The target is a Mov34/MPN/PAD-1 family protein from Paenibacillaceae.

Target sequence: MNTLTMTSSCYKEILTYGYANLPFESCGVIASSNGERIDTFIPIINDHPNPLHYFSFQPQSWINTLYQLQRNNLQLIGYMHTHPNEEALPSSLDTIGFDNQQQQLLCIVSYKQKDSPYIRLYQHLPTKGMKDYPLMLT

Starting nanobody, numbered sequentially along the chain: EVQLVESGGGLVQAGGSLRLFCAASGFTVSDYPMAWLRQAPGKRREWVALILTDGSTYYADSVKDRFTISRDNAKNTVSLQMNSLKPEDTAIYFCARGRGFMINLWGQGTQVTVSS

Computed backbone of the complex, before any changes:
Amino acid sequence: MNTLTMTSSCYKEILTYGYANLPFESCGVIASSNGERIDTFIPIINDHPNPLHYFSFQPQSWINTLYQLQRNNLQLIGYMHTHPNEEALPSSLDTIGFDNQQQQLLCIVSYKQKDSPYIRLYQHLPTKGMKDYPLMLT
Amino acid sequence: EVQLVESGGGLVQAGGSLRLFCAASGFTVSDYPMAWLRQAPGKRREWVALILTDGSTYYADSVKDRFTISRDNAKNTVSLQMNSLKPEDTAIYFCARGRGFMINLWGQGTQVTVSS
């Protein structure tokens, strides 16, 4: 099983950000400065008109994130969003072309149990859909 | 079936120009953010140019003022005009579609080689 690790500080930052935005869904990207560890979380403003149940990247926030990733030589690892009242299970996603060019992870945070929130990672596989990706902290 | 197919790559001398095309099928390009990215040998894939649904365009610093992304809604295509090409522009160029600004569809890529 191929594993990128996640730093404990990044893990805590993701949880803290998502908690602070409850009851709304939060979103953002996860990135790596070295291609081996997920060490960076960049939040993106959720501008969906119904943020209790959905998210959408605010365009300017997303554009700023793209520039930040490039200017700081950060590798985009995947996309994050939160489930304020649901388990960290992926919803239906359009996965056509999702993994034929690079490995991208889906990072979902659950606050269904607010005193024990958790993060799951998923990877799209061409023949199997979304598969659990092991989360290894460092 | 939803697809993106890139074309227009090739060998060009430094200082020259090249125009890439991306043909979309199964969806309307003006309904999604569309992007060009590139990957040089041994390098990470990097975004190059972006066009949003409202027509706004954005460019990576390395290509600003040399490259132009545009959209032809009648032909359902996105294109990338590349001027003043440099050897460091040598890469496989990919067309991509965003959904909620997550990239969820990629083409197979077209090779651009800039000789000195």

All structures and binding effects here are computed, so experiments might tell a different story.

The first mutant is M102W+N104I, in CDR3. Binder M102 rests against target F57 and Y79, while N104 only grazes the target loop at I96, G97 and F98. In the prediction, the pair seems not to matter for binding. W102 keeps target Y79 and trades F57 for F98, I104 stays peripheral, and binder L50 loses target W62 and I63. Gains and losses may cancel, and the starting design remains the incumbent.

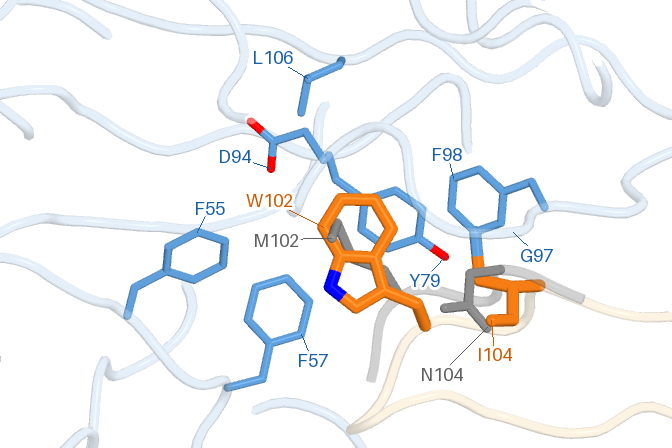
M102W+N104I near target F57, Y79 and F98, with old side chains gray, new ones orange and target residues blue. In every panel, a dashed line is a polar contact in that particular model; the discussion ignores those that don't recur across predictions.

Y58T+N104F changes the same lightly engaged N104 along with CDR2's Y58, which lies against I63 on a target helix. Grafting these onto the incumbent is predicted to loosen its grip sharply. No reliable bound arrangement emerges. Threonine may be too short to cover the helix as tyrosine does, but N104F could share the blame.

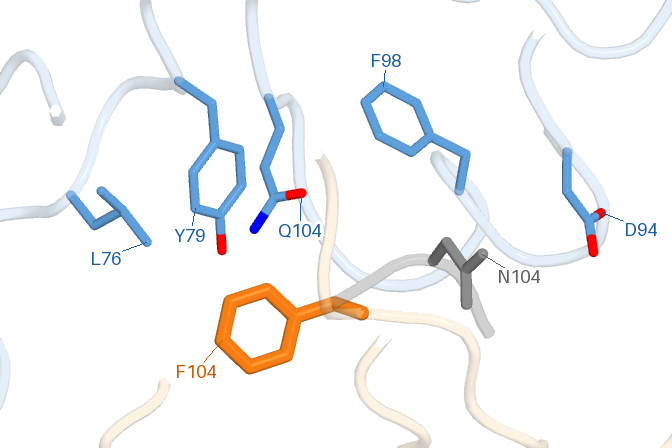
N104F laid onto the earlier design's pose, near target L76, Y79 and F98.

In F101W+L105F, the original F101 sits against target F57, P59 and W62, with a backbone hydrogen bond to W62, while L105 has no lasting contact. Against the incumbent, this mutant roughly ties on predicted affinity. W101 retains only target F57, but F105 reaches target D99 and binder N104 bonds to the backbone of target G97. Those additions may compensate for a poorer fit at 101.

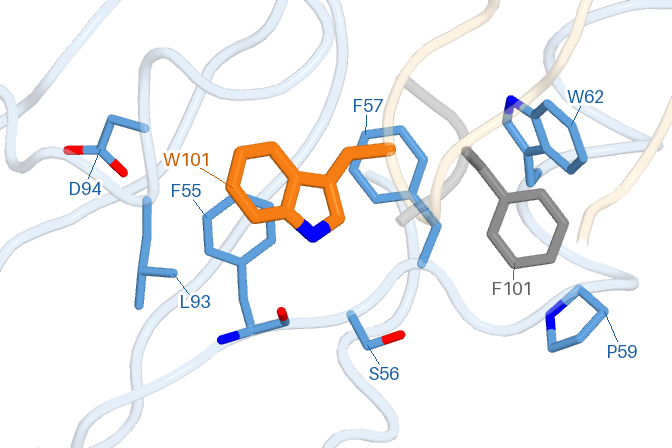
F101W beside target F57, P59 and W62.

Y59P+F101N replaces that phenylalanine and binder Y59, whose backbone hydrogen-bonds to target Y67. Here's what the pair does to this binder: it lowers computed affinity. The pose is too uncertain to read contacts from. Proline restricts the backbone and removes its NH, while asparagine puts a polar group against a greasy patch, so either could be responsible.

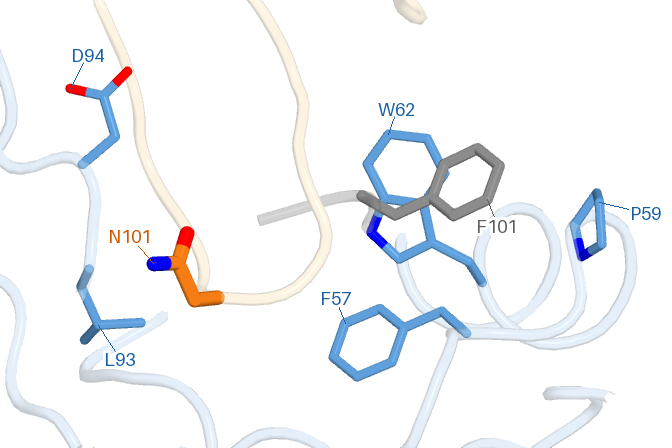
F101N superimposed on the earlier design's pose, with target F57, P59 and W62.

F101P+I103V removes the same ring and shortens binder I103, which just brushes target Y79 and F98. If the binder takes on both, its engagement is expected to be badly impaired. The complex has no dependable geometry. Lost aromatic packing or an altered CDR3 shape is plausible, though the two mutations can't be separated.

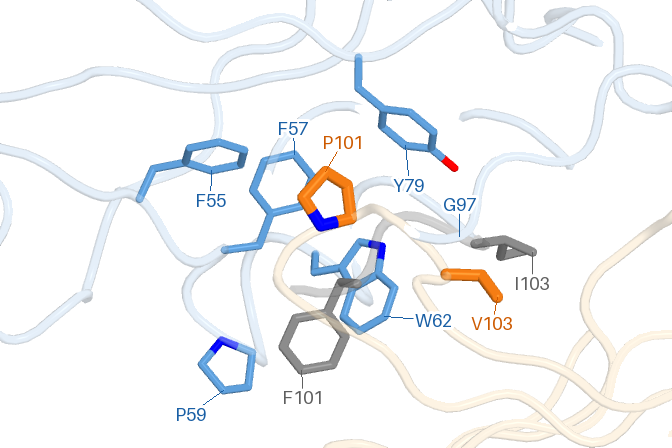
F101P+I103V with target F57, W62, Y79 and G97.

P33I+Y59I pairs a CDR1 proline that makes no consistent contact with the tyrosine whose backbone bonds to target Y67. The prediction is that this favors complex formation, and it becomes the incumbent. I59 keeps the bond, which needs no tyrosine ring, and I33 still has no regular partner. Binder W47 gains a hydrogen bond to target Q70, while L50 loses target I63 and F101 loses its bond to target W62. These contacts don't readily explain the improvement.

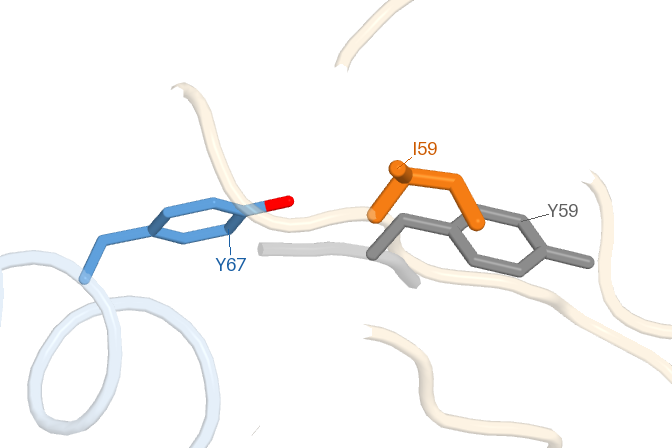
Y59I next to target Y67.

I103N+N104K alters two CDR3 neighbors: I103 now skims target G97 and D99, and N104 leans on G97. As modelled, the pair seems to hurt binding severely, leaving no trustworthy pose. Losing a hydrophobic side chain and adding a long, charged one may both be awkward so close to this target loop.

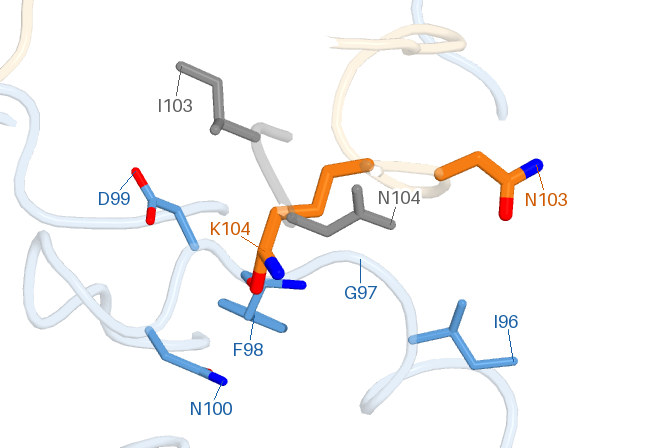
I103N+N104K along the target loop from I96 to N100.

L50I is a single CDR2 mutation, at a leucine that hardly reaches target I63 and L66. Grafting it onto the incumbent improves the predicted grip, so it is carried forward. I50 now packs against target I63, and binder Y58 gains a hydrogen bond to target Q60. Leucine and isoleucine are the same size, which suggests that shape matters: branching nearer the backbone appears to fit this helix better.

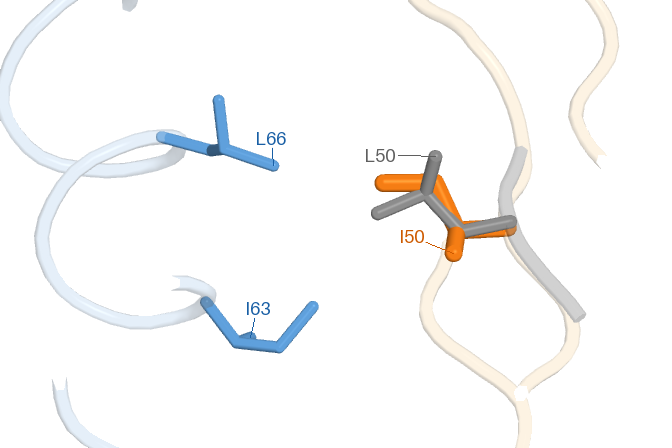
L50I facing target I63 and L66.

F101P+M102P puts consecutive prolines into CDR3, where F101 contacts target F57, P59 and W62, and M102 contacts target Y79 and G97. The mutant about ties the incumbent on computed affinity and isn't kept. P101 still touches target F57 and W62, and P102 keeps both of methionine's partners. Binder L52 picks up target I63, while R44 and R99 lose target N73 and I96, respectively. Given how F101P+I103V fares, tolerance of proline at 101 probably depends on the surrounding sequence.

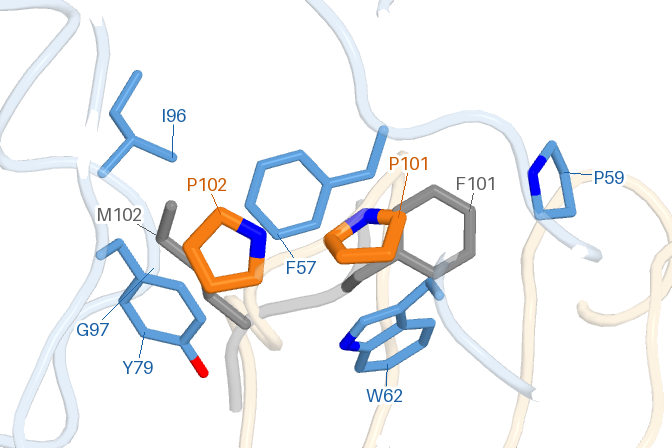
F101P+M102P among target F57, W62, Y79 and G97.

L52Y+Y58W enlarges two CDR2 residues. L52 has only glancing contact with target I63, whereas Y58 covers target I63 and Y67 and hydrogen-bonds to Q60. The effect on this binder is a steep drop in predicted affinity. No convincing complex is found. The larger rings may crowd the helix, and tryptophan lacks tyrosine's hydroxyl.

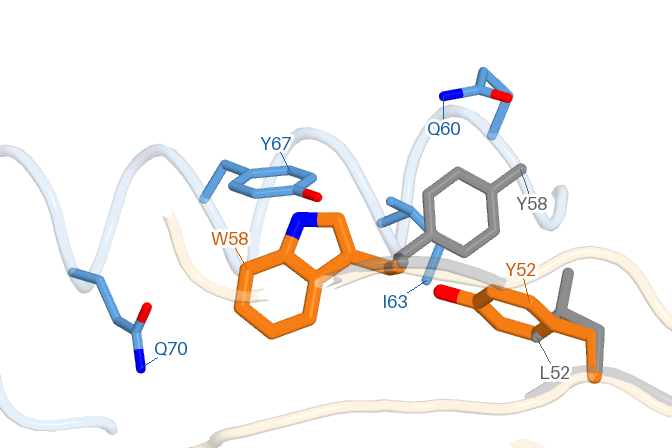
L52Y+Y58W placed on the earlier design's pose, near target Q60, I63 and Y67.

G98L+R99D changes a CDR3 glycine with no stable contact and an arginine that lies against target I96. With both mutations, the binder's engagement is expected to be greatly enhanced, and this becomes the incumbent. L98 packs against target W62 and F98, while binder D99 has no steady partner. The F101 backbone gains a bond to target Y79, and M102 leaves Y79 for target T95 and N100. Binder R44 and W47 give up hydrogen bonds to target N73 and Q70. Leucine plausibly fills a gap between two aromatic rings, although removing the arginine may also help the loop settle.

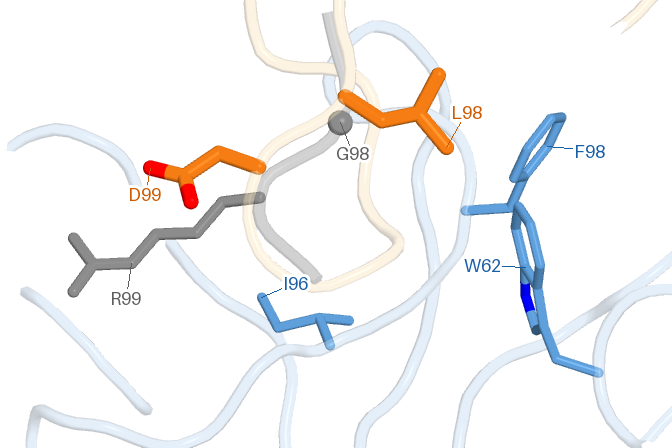
G98L+R99D with target W62, I96 and F98.

Y58I, on its own, replaces the tyrosine that hydrogen-bonds to target Q60 and lies across Q60, I63 and Y67. The mutation is predicted to strongly disfavor complex formation. There is no credible pose to inspect, but hydrophobicity alone appears insufficient here. Isoleucine offers neither a flat ring nor a polar tip.

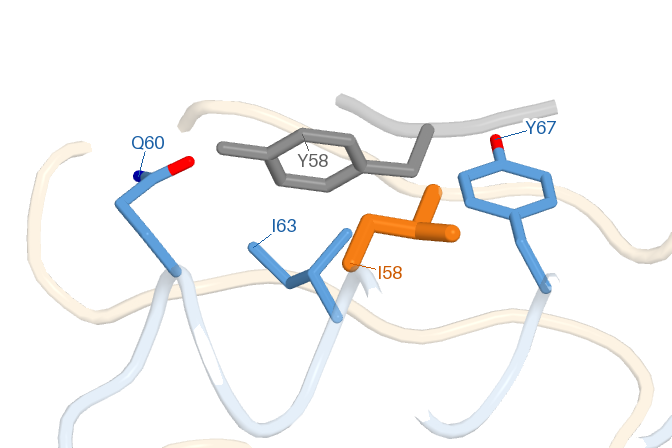
Y58I near target Q60, I63 and Y67.

F101L swaps out the ring that meets target F57, P59 and W62, at a residue whose backbone now bonds to target Y79. In the model, it seems to hurt binding a great deal. L101 keeps the bond and touches target F57 and W62, but misses P59, and binder I33 loses a contact it has acquired with W62. The penalty is large for such modest changes, suggesting that this incumbent relies on phenylalanine's broad face to fill the site.

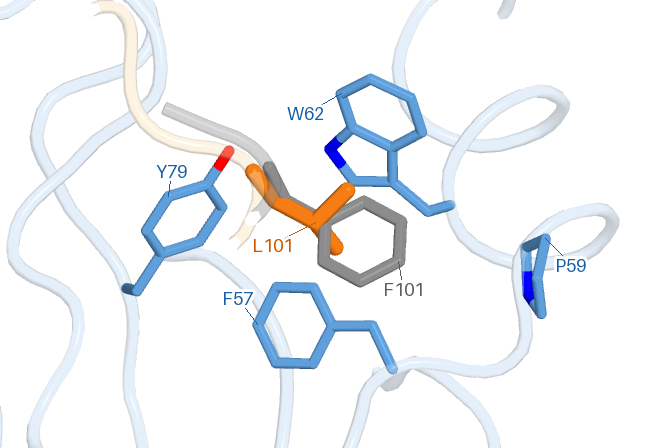
F101L against target F57, P59, W62 and Y79.

Y58P+F101W changes both aromatics, the one on target Q60, I63 and Y67 and the one on target F57, P59 and W62. Against the incumbent, it loses heavily on predicted affinity. P58 retains target I63 and Y67 but not Q60. W101 spreads over target F55, S56, F57, W62 and Y79, without the backbone bond. Some contacts form elsewhere, but binder I33, L98 and M102 lose target W62, F98 and T95, respectively. A wider footprint apparently can't replace the original fit.

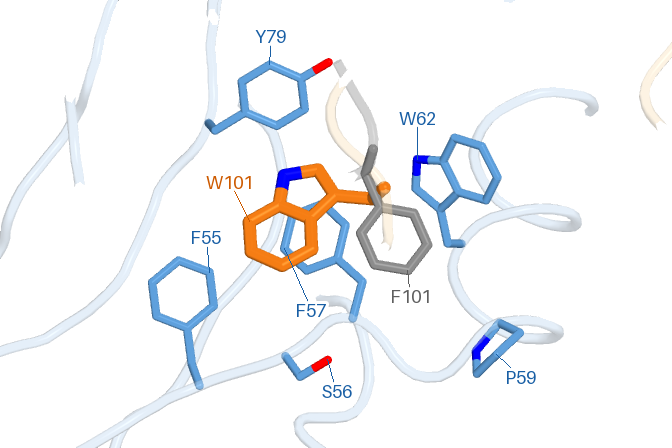
F101W with target F55, S56, F57, W62 and Y79.

Y58Q+I103V alters the same helix-facing tyrosine and binder I103, which now packs against target F98 and forms backbone-to-backbone hydrogen bonds with target F98 and N100. Together they lower modelled affinity drastically, and the binder's placement becomes uncertain. Glutamine can hydrogen-bond but has no ring. Valine could in principle keep the backbone pairing, though its smaller side chain may support it less well.

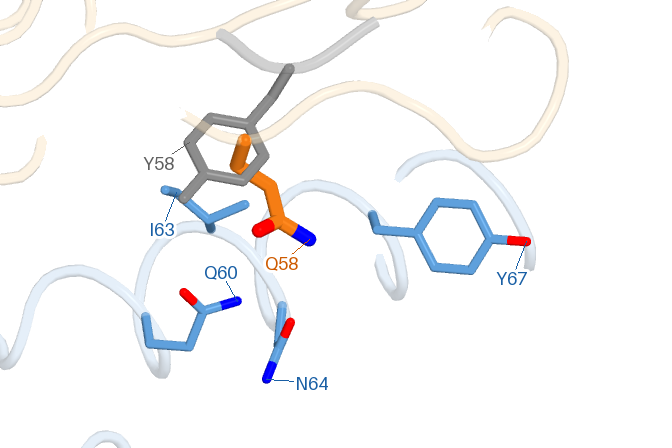
Y58Q beside target Q60, I63, N64 and Y67.

L52A+F101Y trims a leucine at the fringe of target P59, W62 and I63, and adds a hydroxyl to the ring seated on target F57, P59 and W62. If the binder takes these on, its engagement is predicted to suffer. The pose shifts, leaving Y101 on target F55 and A52 just brushing target I63. Binder R44 and W47 gain hydrogen bonds, but L98 loses target F98 and M102 loses target T95. The hydroxyl may be hard to accommodate, though L52A could also drive the shift.

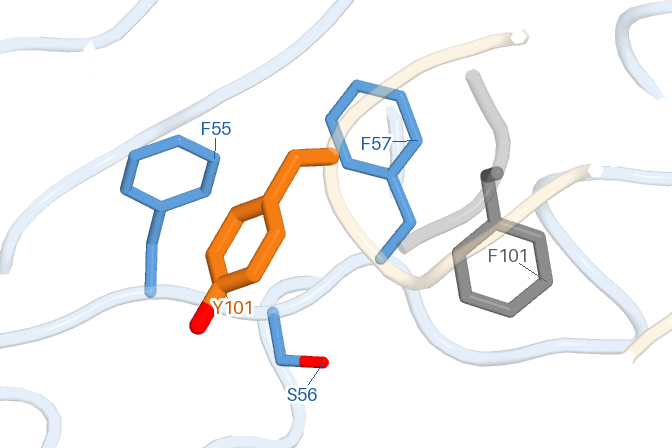
F101Y near target F55, S56 and F57, with the old binder laid onto the new pose.

L52W changes only that leucine, with its faint contacts to target P59, W62 and I63. It is computed to disfavor complex formation strongly, and no well-defined pose results. Together with L52Y+Y58W, this suggests that a lightly engaged position can still lack room for a large ring.

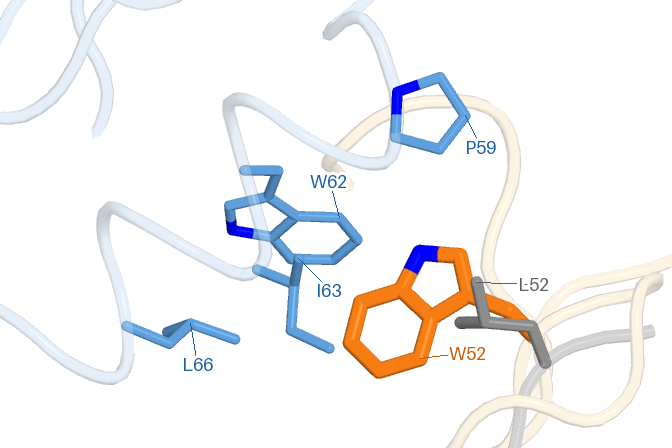
L52W with target P59, W62, I63 and L66.

Y58S puts a small hydroxyl-bearing residue in place of the tyrosine spanning target Q60, I63 and Y67. Going by the prediction, it seems to hurt binding badly. S58 still touches target I63 and Y67 but loses Q60, presumably because it is too short. Farther away, the backbones of binder F101 and I103 lose bonds to target Y79 and N100, so Y58 may help position the whole interface.

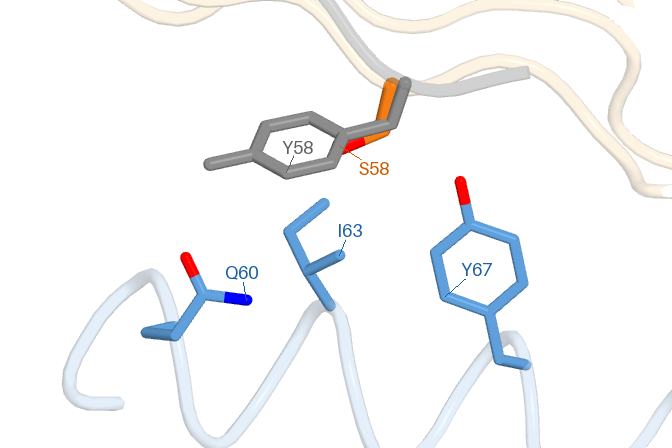
Y58S facing target Q60, I63 and Y67.

The best design overall is P33I+L50I+Y59I+G98L+R99D. It has a confidently modelled interface and is predicted to bind far better than the starting nanobody.

Final sequence: EVQLVESGGGLVQAGGSLRLFCAASGFTVSDYIMAWLRQAPGKRREWVAIILTDGSTYIADSVKDRFTISRDNAKNTVSLQMNSLKPEDTAIYFCARLDGFMINLWGQGTQVTVSS

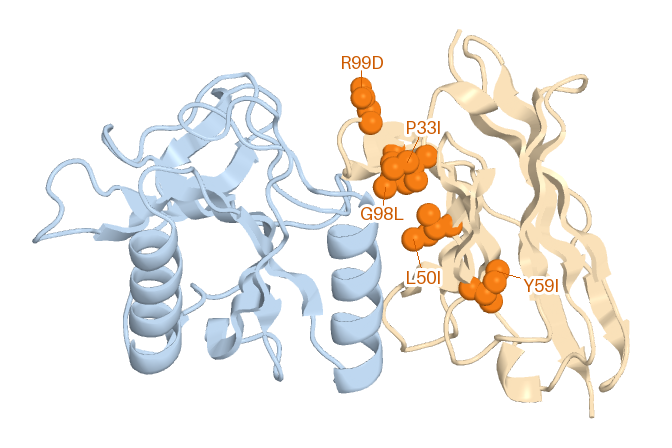
The whole final complex, with the target pale blue, the binder pale orange and side chains that differ from the start as orange spheres.

The predictions favor a binder that covers both the target's Q60 to R71 helical face and its aromatic patch around F57, W62 and F98. On the helix, they favor tyrosine at binder position 58, combining a ring with a hydrogen bond to target Q60, and isoleucine at 50 against target I63. Binder position 59 bonds through its backbone and accepts isoleucine, introduced together with I33, which ends up on target W62. The framework contributes too: W47 lies on target L66, Y67 and Q70, D61 and R45 form salt bridges with target R71 and D99, and W106 meets the target loop at D99 to Q101.

In CDR3, the favored combination is L98 with D99, phenylalanine at 101, and I103 pairing its backbone with the target loop. Position 102 looks more permissive, at least before G98L+R99D. The predictions argue most clearly against replacing Y58, putting tryptophan at 52, or reducing F101 to leucine. Every mutant that changes I103 also fares much worse, but each carries a second mutation, so that warning is less certain.